Designing a minibinder against a Dyadobacter HigB family toxin

The starting design is a 93-residue minibinder that lays its first strand alongside a strand of the target, a HigB family toxin of a type II toxin-antitoxin system from Dyadobacter.

Target sequence: MFCSNNREFAHPLDRWYDQALKANWASFSDVKQTCNSVDSIGNALFVFNIGGNKCRLIARILFKKRTLYIRFIGTHKEYDKVNLSKL

Starting binder sequence: MRRRMKIGFAASNYSPNVLRFLREAKRLIEEEEKGLSVDIRVFEDDGKPYYEVVISRNGDPRPLIFILFASKEMAERYAKFVLSLLEKREKKQ

In silico complex, binder last:
């Protein structure tokens, strides 16, 4: 569907995307139940480990709007270079 | 009643990762056969203002693409860019 630049984790991303679209997340607890490997990094930002720690996805989730905004997708190596304070 | 999540993109800067999202959005806009419209939505969440550009098929209230920007200026610039793309599509004939 999107992010064709990262084909090696395209299938895990598609699975994650499908899970998120079907979810009824009202809180971080709900997200954690669906995606065990998610962590909160503050400011409504969440980090998902996808494809066995090969892919990191950062999303802003506004629970009242039931909306997730993808901010970053990359390898864990690319993620290590992200300045989290500037998201 | 249970609502499913909606998924869009966030562009707080023009990092390479964000530019990839914007290029994908451009591809989707250019491939769409129906007429498209562009709107800027302003809302607050937890006391913080957000600026969302929403691109929709004419007559369909469900967004095709929506992108959250860190500032009104960024949202306005992107909306103008999308409008120029739509204008170009219409003049291709």

Every structure and effect described here comes from computational prediction, not measurement.

Binder K6, G8 and A10 form backbone hydrogen bonds along target R66, L68 and I70. Binder M5 nestles by target W25, and binder I7 meets Y17, A20 and L21 on a target helix. The binder's first helix sets F21 against target residues I70 to I73, while its fourth strand brings F66 and L68 onto target Y69. Each mutant is built on and compared with the template, meaning the best design so far. Mutations always refer to the binder.

1. How would a mutant differing from the starting design only by R4I/K6Y/I7N compare in affinity? Its predicted affinity is far lower. It cannot be placed reliably on the target, so only the old contacts offer clues. Binder I7 occupies a hydrophobic patch of target Y17, A20, L21 and I70, where polar asparagine is probably a poor fit, though the other mutations may contribute.

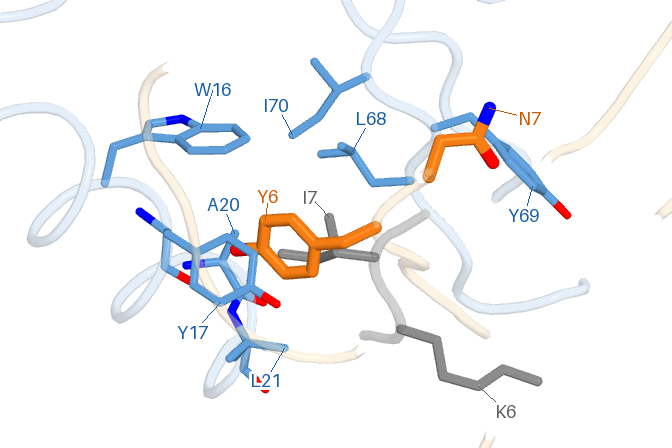
Close-up of I7N/K6Y laid onto the earlier pose, with old side chains gray, new ones orange and target residues, including Y17, A20, L21 and I70, blue. Only one of the repeated predictions is pictured each time, with dashes for its possible hydrogen bonds; only those that persist from model to model count as bonds in the text.

2. What effect does A10D/E24H/E31R have on binding? It enhances predicted binding, and this mutant becomes the template. Binder D10 keeps the backbone pairing with target I70, adds a salt bridge to target R60 and lies against target Y69 and R71. An acid plausibly suits this arginine-rich spot. Binder H24 touches target M1 as well as F2, and position 31 has no stable contact before or after. The gain cannot be assigned to one mutation.

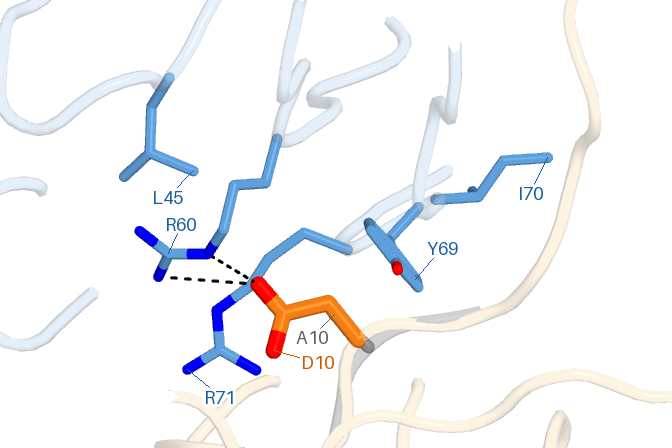
A10D beside target R60, Y69, I70 and R71.

3. If we make M5L/K6R/L68W, do we lose affinity? Yes, predicted affinity falls sharply. Binder L5 loses methionine's contacts with target A20 and A23. Binder R6 keeps the strand pairing but lacks lysine's hydrogen bond to the backbone of target K65. Binder W68 still meets target Y69, but the pose shifts and the salt bridge from binder D10 to target R60 breaks. The larger side chains at 6 and 68 may be hard to accommodate.

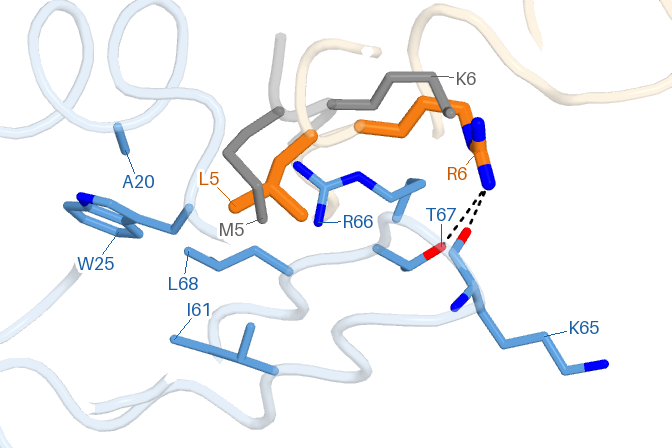
M5L/K6R with target A20, W25 and K65 to L68.

4. How would you describe the impact of K6Q/D10V on binding? It is predicted to be strongly negative. The backbone pairing survives at both positions, but binder Q6 loses the hydrogen bond to target K65, and binder V10 cannot form a salt bridge with target R60. The pose also shifts. Valine generally favors strands, so the result suggests that strand preference alone is not enough here.

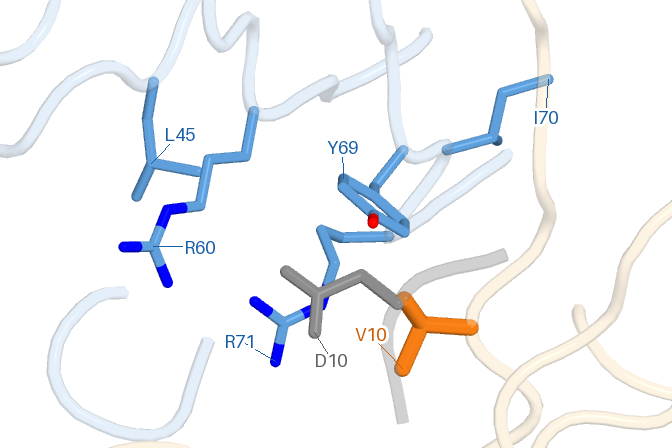
D10V next to target R60, Y69, I70 and R71.

5. True or false: would R3H/D10E/K48D cost the binder some binding? True, modelled binding drops. Binder H3 removes a positive charge from beside target R66, and binder E10 forms salt bridges with target R60 and R71, both of which look attractive. However, binder D48 loses lysine's hydrogen bond to target N43, and binder N13 lets go of target K86 and L87. These losses may outweigh the improved charge pairing.

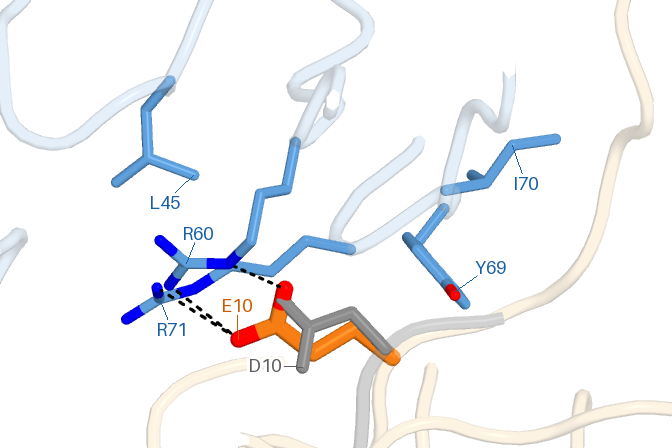
D10E with target R60, Y69 and R71.

6. What does R3P/L68R do to binding? It strengthens predicted binding, and both mutations join the template. Binder R3 sits near the like charge of target R66, whereas P3 rests against that residue and hydrogen-bonds to it through the backbone. Binder R68 keeps leucine's contact with target Y69 and adds a hydrogen bond. The pose shifts, and binder R2 gains a salt bridge to target D30. Less repulsion and the new polar contacts could both help.

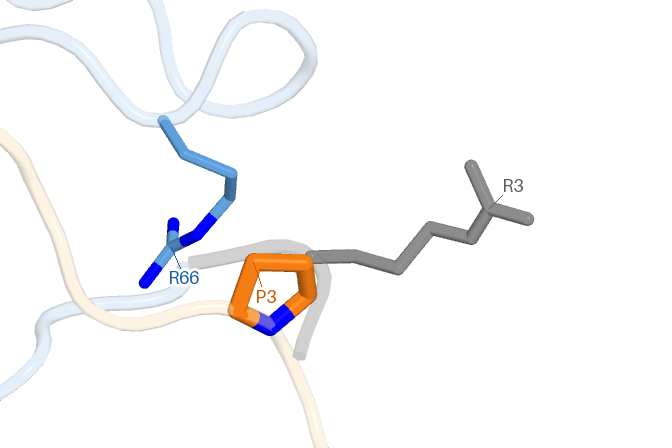
R3P beside target R66, with the old binder laid onto the new pose.

7. Imagine the template with only I7V/R23D changed: how would its affinity compare? Predicted affinity is roughly unchanged, and the template stays as it is. Binder V7 reaches the same target residues as isoleucine, Y17, A20, L21 and L68, which suggests that a slightly smaller hydrophobic side chain suffices. Binder D23 gives up arginine's contact with target F2 at no evident net cost.

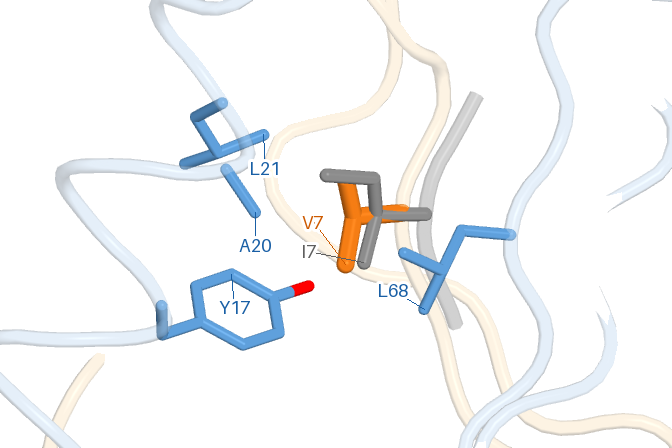
I7V among target Y17, A20, L21 and L68.

8. How does Y14L/L64M/R68K affect binding? It impairs computed binding. Binder Y14 lies against target N83, K86 and L87 and hydrogen-bonds to target R71 and N83, while leucine makes no lasting contact. Binder K68 loses arginine's hold on target Y69 despite having the same charge. Binder M64 preserves the backbone hydrogen bond to target Y17, so positions 14 and 68 are the likelier causes.

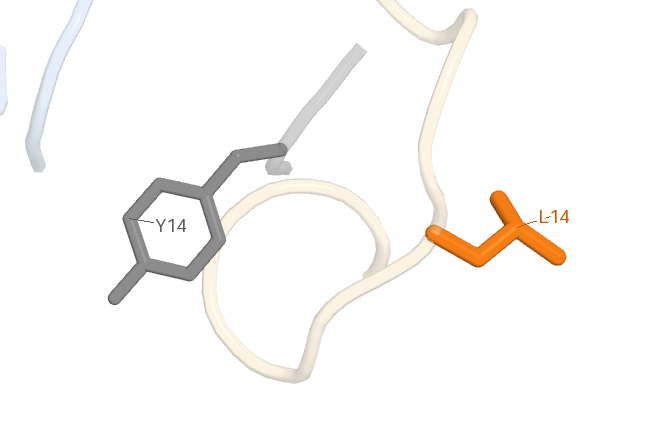
Y14L with the old binder laid onto the new pose and no target residue near enough to draw.

9. Do we lose affinity by making R2L/M5L/R20A? No, predicted affinity is kept, though the mutations are not carried forward. Binder L2 loses the salt bridge to target D30 but also removes a like charge near target R66. Binder L5 stays against target R66 to L68. Binder A20 still touches target I73, without arginine's links to target N6, F9 and E78. These salt bridges may be dispensable, or offset by gains such as binder R4 reaching target K22.

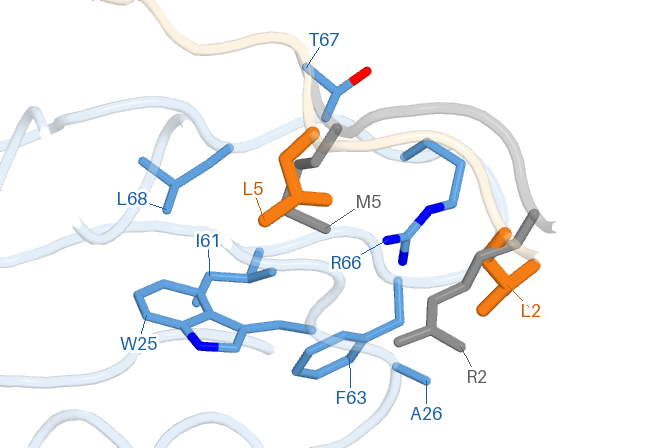
M5L/R2L with target W25, A26, R66, T67 and L68.

10. What is the impact of D10L/R27K/R62I on binding? The prediction is strongly negative. Binder L10 still touches target Y69 and R71 but loses the backbone pairing with target I70. Binder I62 abandons arginine's contact and hydrogen bond with target L21, whereas binder K27 preserves the salt bridge to target D14. The damage therefore probably comes from position 10, position 62 or both.

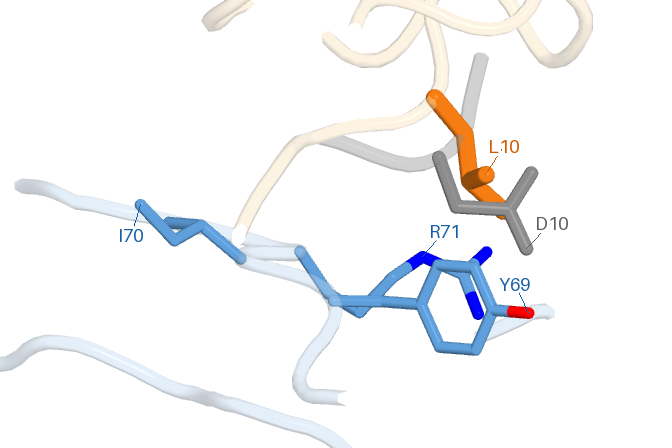
D10L alongside target Y69, I70 and R71.

11. Is it true that I7T/N17P/R62F costs the binder some binding? True, much of the predicted binding is lost. Binder T7 keeps target Y17 and L21 but loses A20 and L68. Similarly sized valine keeps them, which hints that polarity is the difficulty. Binder P17 also loses asparagine's hydrogen bonds to target I73 and E78, and binder F62 only grazes target L21, so any of the mutations could matter.

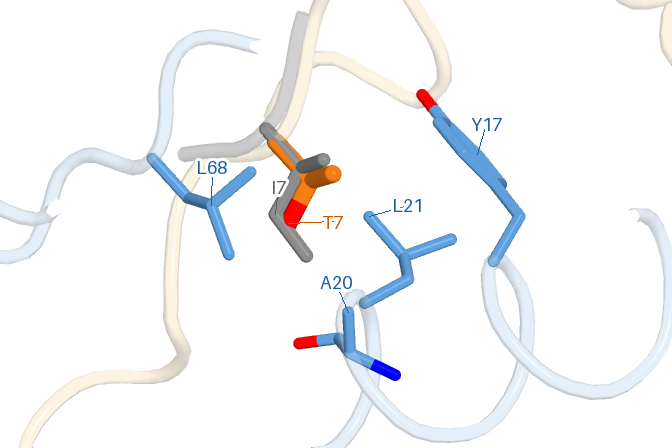
I7T facing target Y17, A20, L21 and L68.

12. What does D10Y/R27W do to binding? It greatly weakens modelled binding. Binder Y10 stays against target Y69 and R71 but, like leucine, loses the backbone pairing with target I70. Binder W27 touches target D14 without being able to replace arginine's salt bridge. Bulky aromatic rings seem a poor exchange for charge at one or both sites.

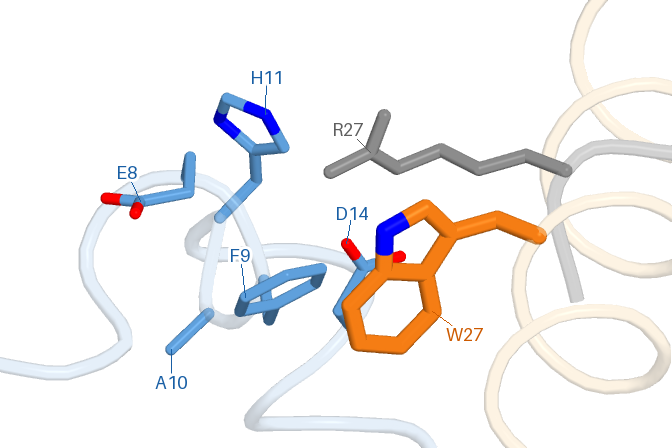
R27W near target F9, A10, H11 and D14.

13. How would a version differing from the template only by D10E/D45E/R68M compare? Its expected affinity is far lower. Binder E10 gains salt bridges with target R60 and R71, which D10 lacks in the current template, but leaves target Y69. Binder E45 settles against target L62, and binder M68 touches target Y69 without arginine's hydrogen bond. The pose shifts, and binder R2 and P3 lose hydrogen bonds to the target. Added salt bridges apparently cannot make up for this rearrangement.

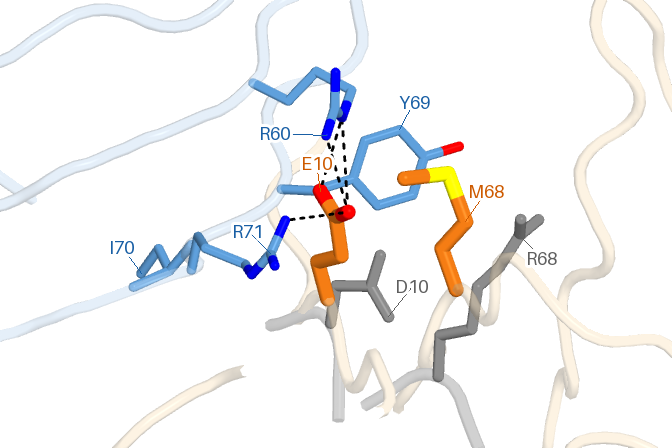
D10E/R68M with target R60, Y69, I70 and R71.

14. What effect does F9Y/D10M/R62K have on binding? It impairs predicted binding. Binder Y9 keeps the contact with target I70, and binder M10 keeps aspartate's contacts and backbone pairing. The clearest local change is that binder K62 no longer holds target L21. That loss may contribute, as may the missing charge at position 10, but this mutant does not separate them.

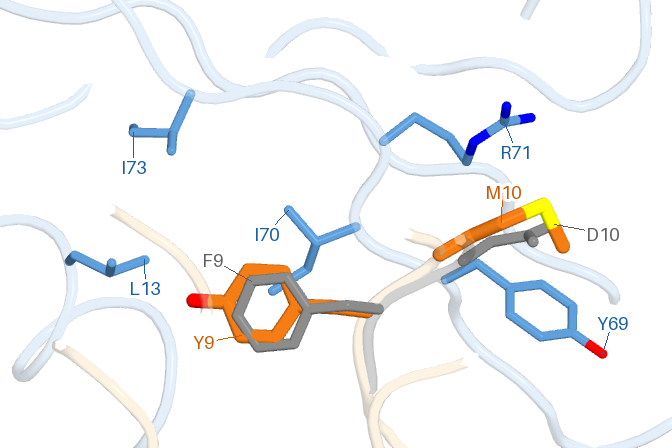
D10M/F9Y beside target L13, Y69, I70, R71 and I73.

15. If we make R4K/F66Y, do we lose affinity? Yes, computed affinity falls steeply. Binder K4, like arginine, only brushes target N24 and R66. Binder Y66 keeps target Y69 but loses T67, and elsewhere binder Y14 loses hydrogen bonds to target R71 and N83. The added hydroxyl may fit poorly, but the contacts do not fully explain so large a drop.

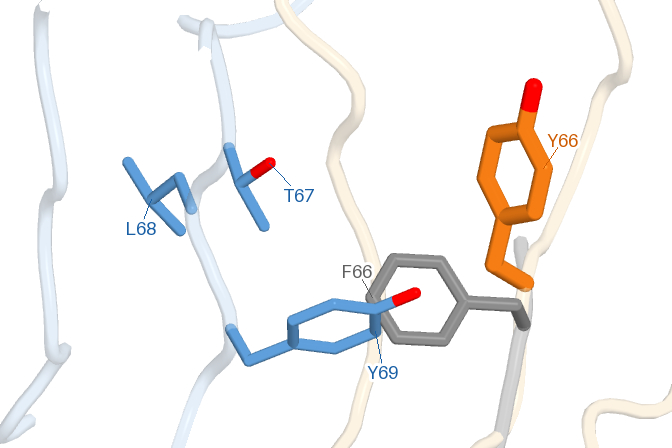
F66Y by target T67, L68 and Y69.

16. How would you describe the impact of N13W/E52M? It is strongly negative for predicted binding. Binder N13 has no stable contact in the template, and tryptophan merely skims target R71, K86 and L87. Binder position 52 makes only glancing contact with target Y69 either way. Binder R2, P3 and M5 lose hydrogen bonds to the target, but the mutated sites themselves offer no clear explanation.

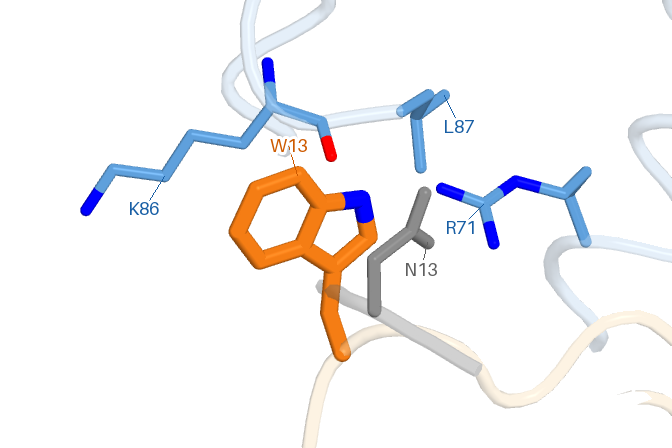
N13W near target R71, K86 and L87.

17. True or false: would R23Y/H24V cost the binder some binding? False, predicted binding is retained, and the template is unchanged. Binder Y23 trades arginine's contact with target F2 for a faint one with target N6. Binder V24 keeps target I73 but loses L13. Together with mutant 7, this suggests that position 23 tolerates quite different side chains.

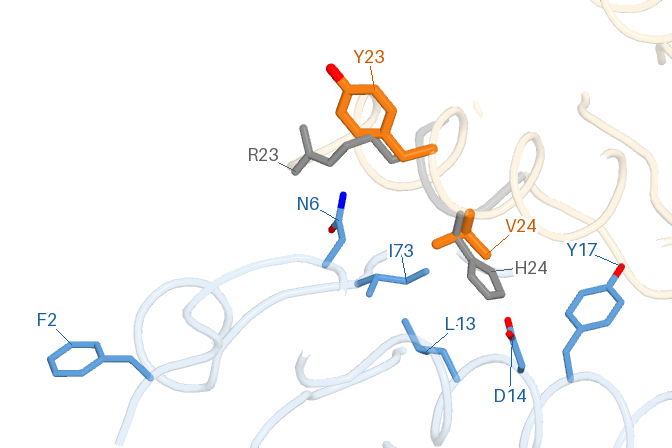
H24V/R23Y with target F2, N6, L13 and I73.

The best design overall is mutant 6, which carries R3P/A10D/E24H/E31R/L68R relative to the start. It has a confidently modelled interface and is predicted to bind far better than the starting design.

Final binder sequence: MRPRMKIGFDASNYSPNVLRFLRHAKRLIEREEKGLSVDIRVFEDDGKPYYEVVISRNGDPRPLIFIRFASKEMAERYAKFVLSLLEKREKKQ

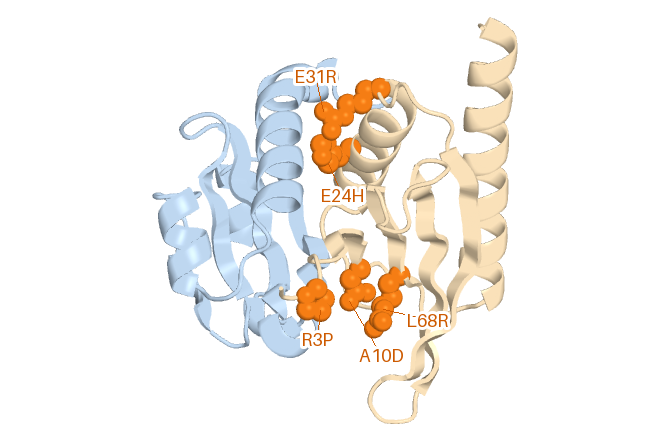
The whole final complex, with the target pale blue, the binder pale orange and side chains that differ from the start as orange spheres.

Against this target, the predictions favor a binder strand whose positions 6, 8 and 10 pair with the backbone of target R66, L68 and I70. Along it, they favor methionine or leucine at 5, lysine at 6, isoleucine or valine at 7 against the hydrophobic helix face, and a short acidic aspartate at 10. Around it, the favored binder has proline at 3 beside target R66, Y14 and N17 hydrogen-bonding toward the target's C-terminal region, R62 reaching target L21, and F66 and R68 covering target Y69. Binder R27 and R31 supply positive charges opposite target D14 and D18. Binder positions 2, 20, 23 and 24 appear more forgiving.

The predictions argue against a polar side chain at binder position 7, replacing binder D10 even with glutamate, and assuming that swaps such as R62K, F66Y or R68K are safe. Because every mutant combines mutations, these preferences are inferences. Overall, they favor preserving the strand pairing and the contacts around it over simply adding salt bridges.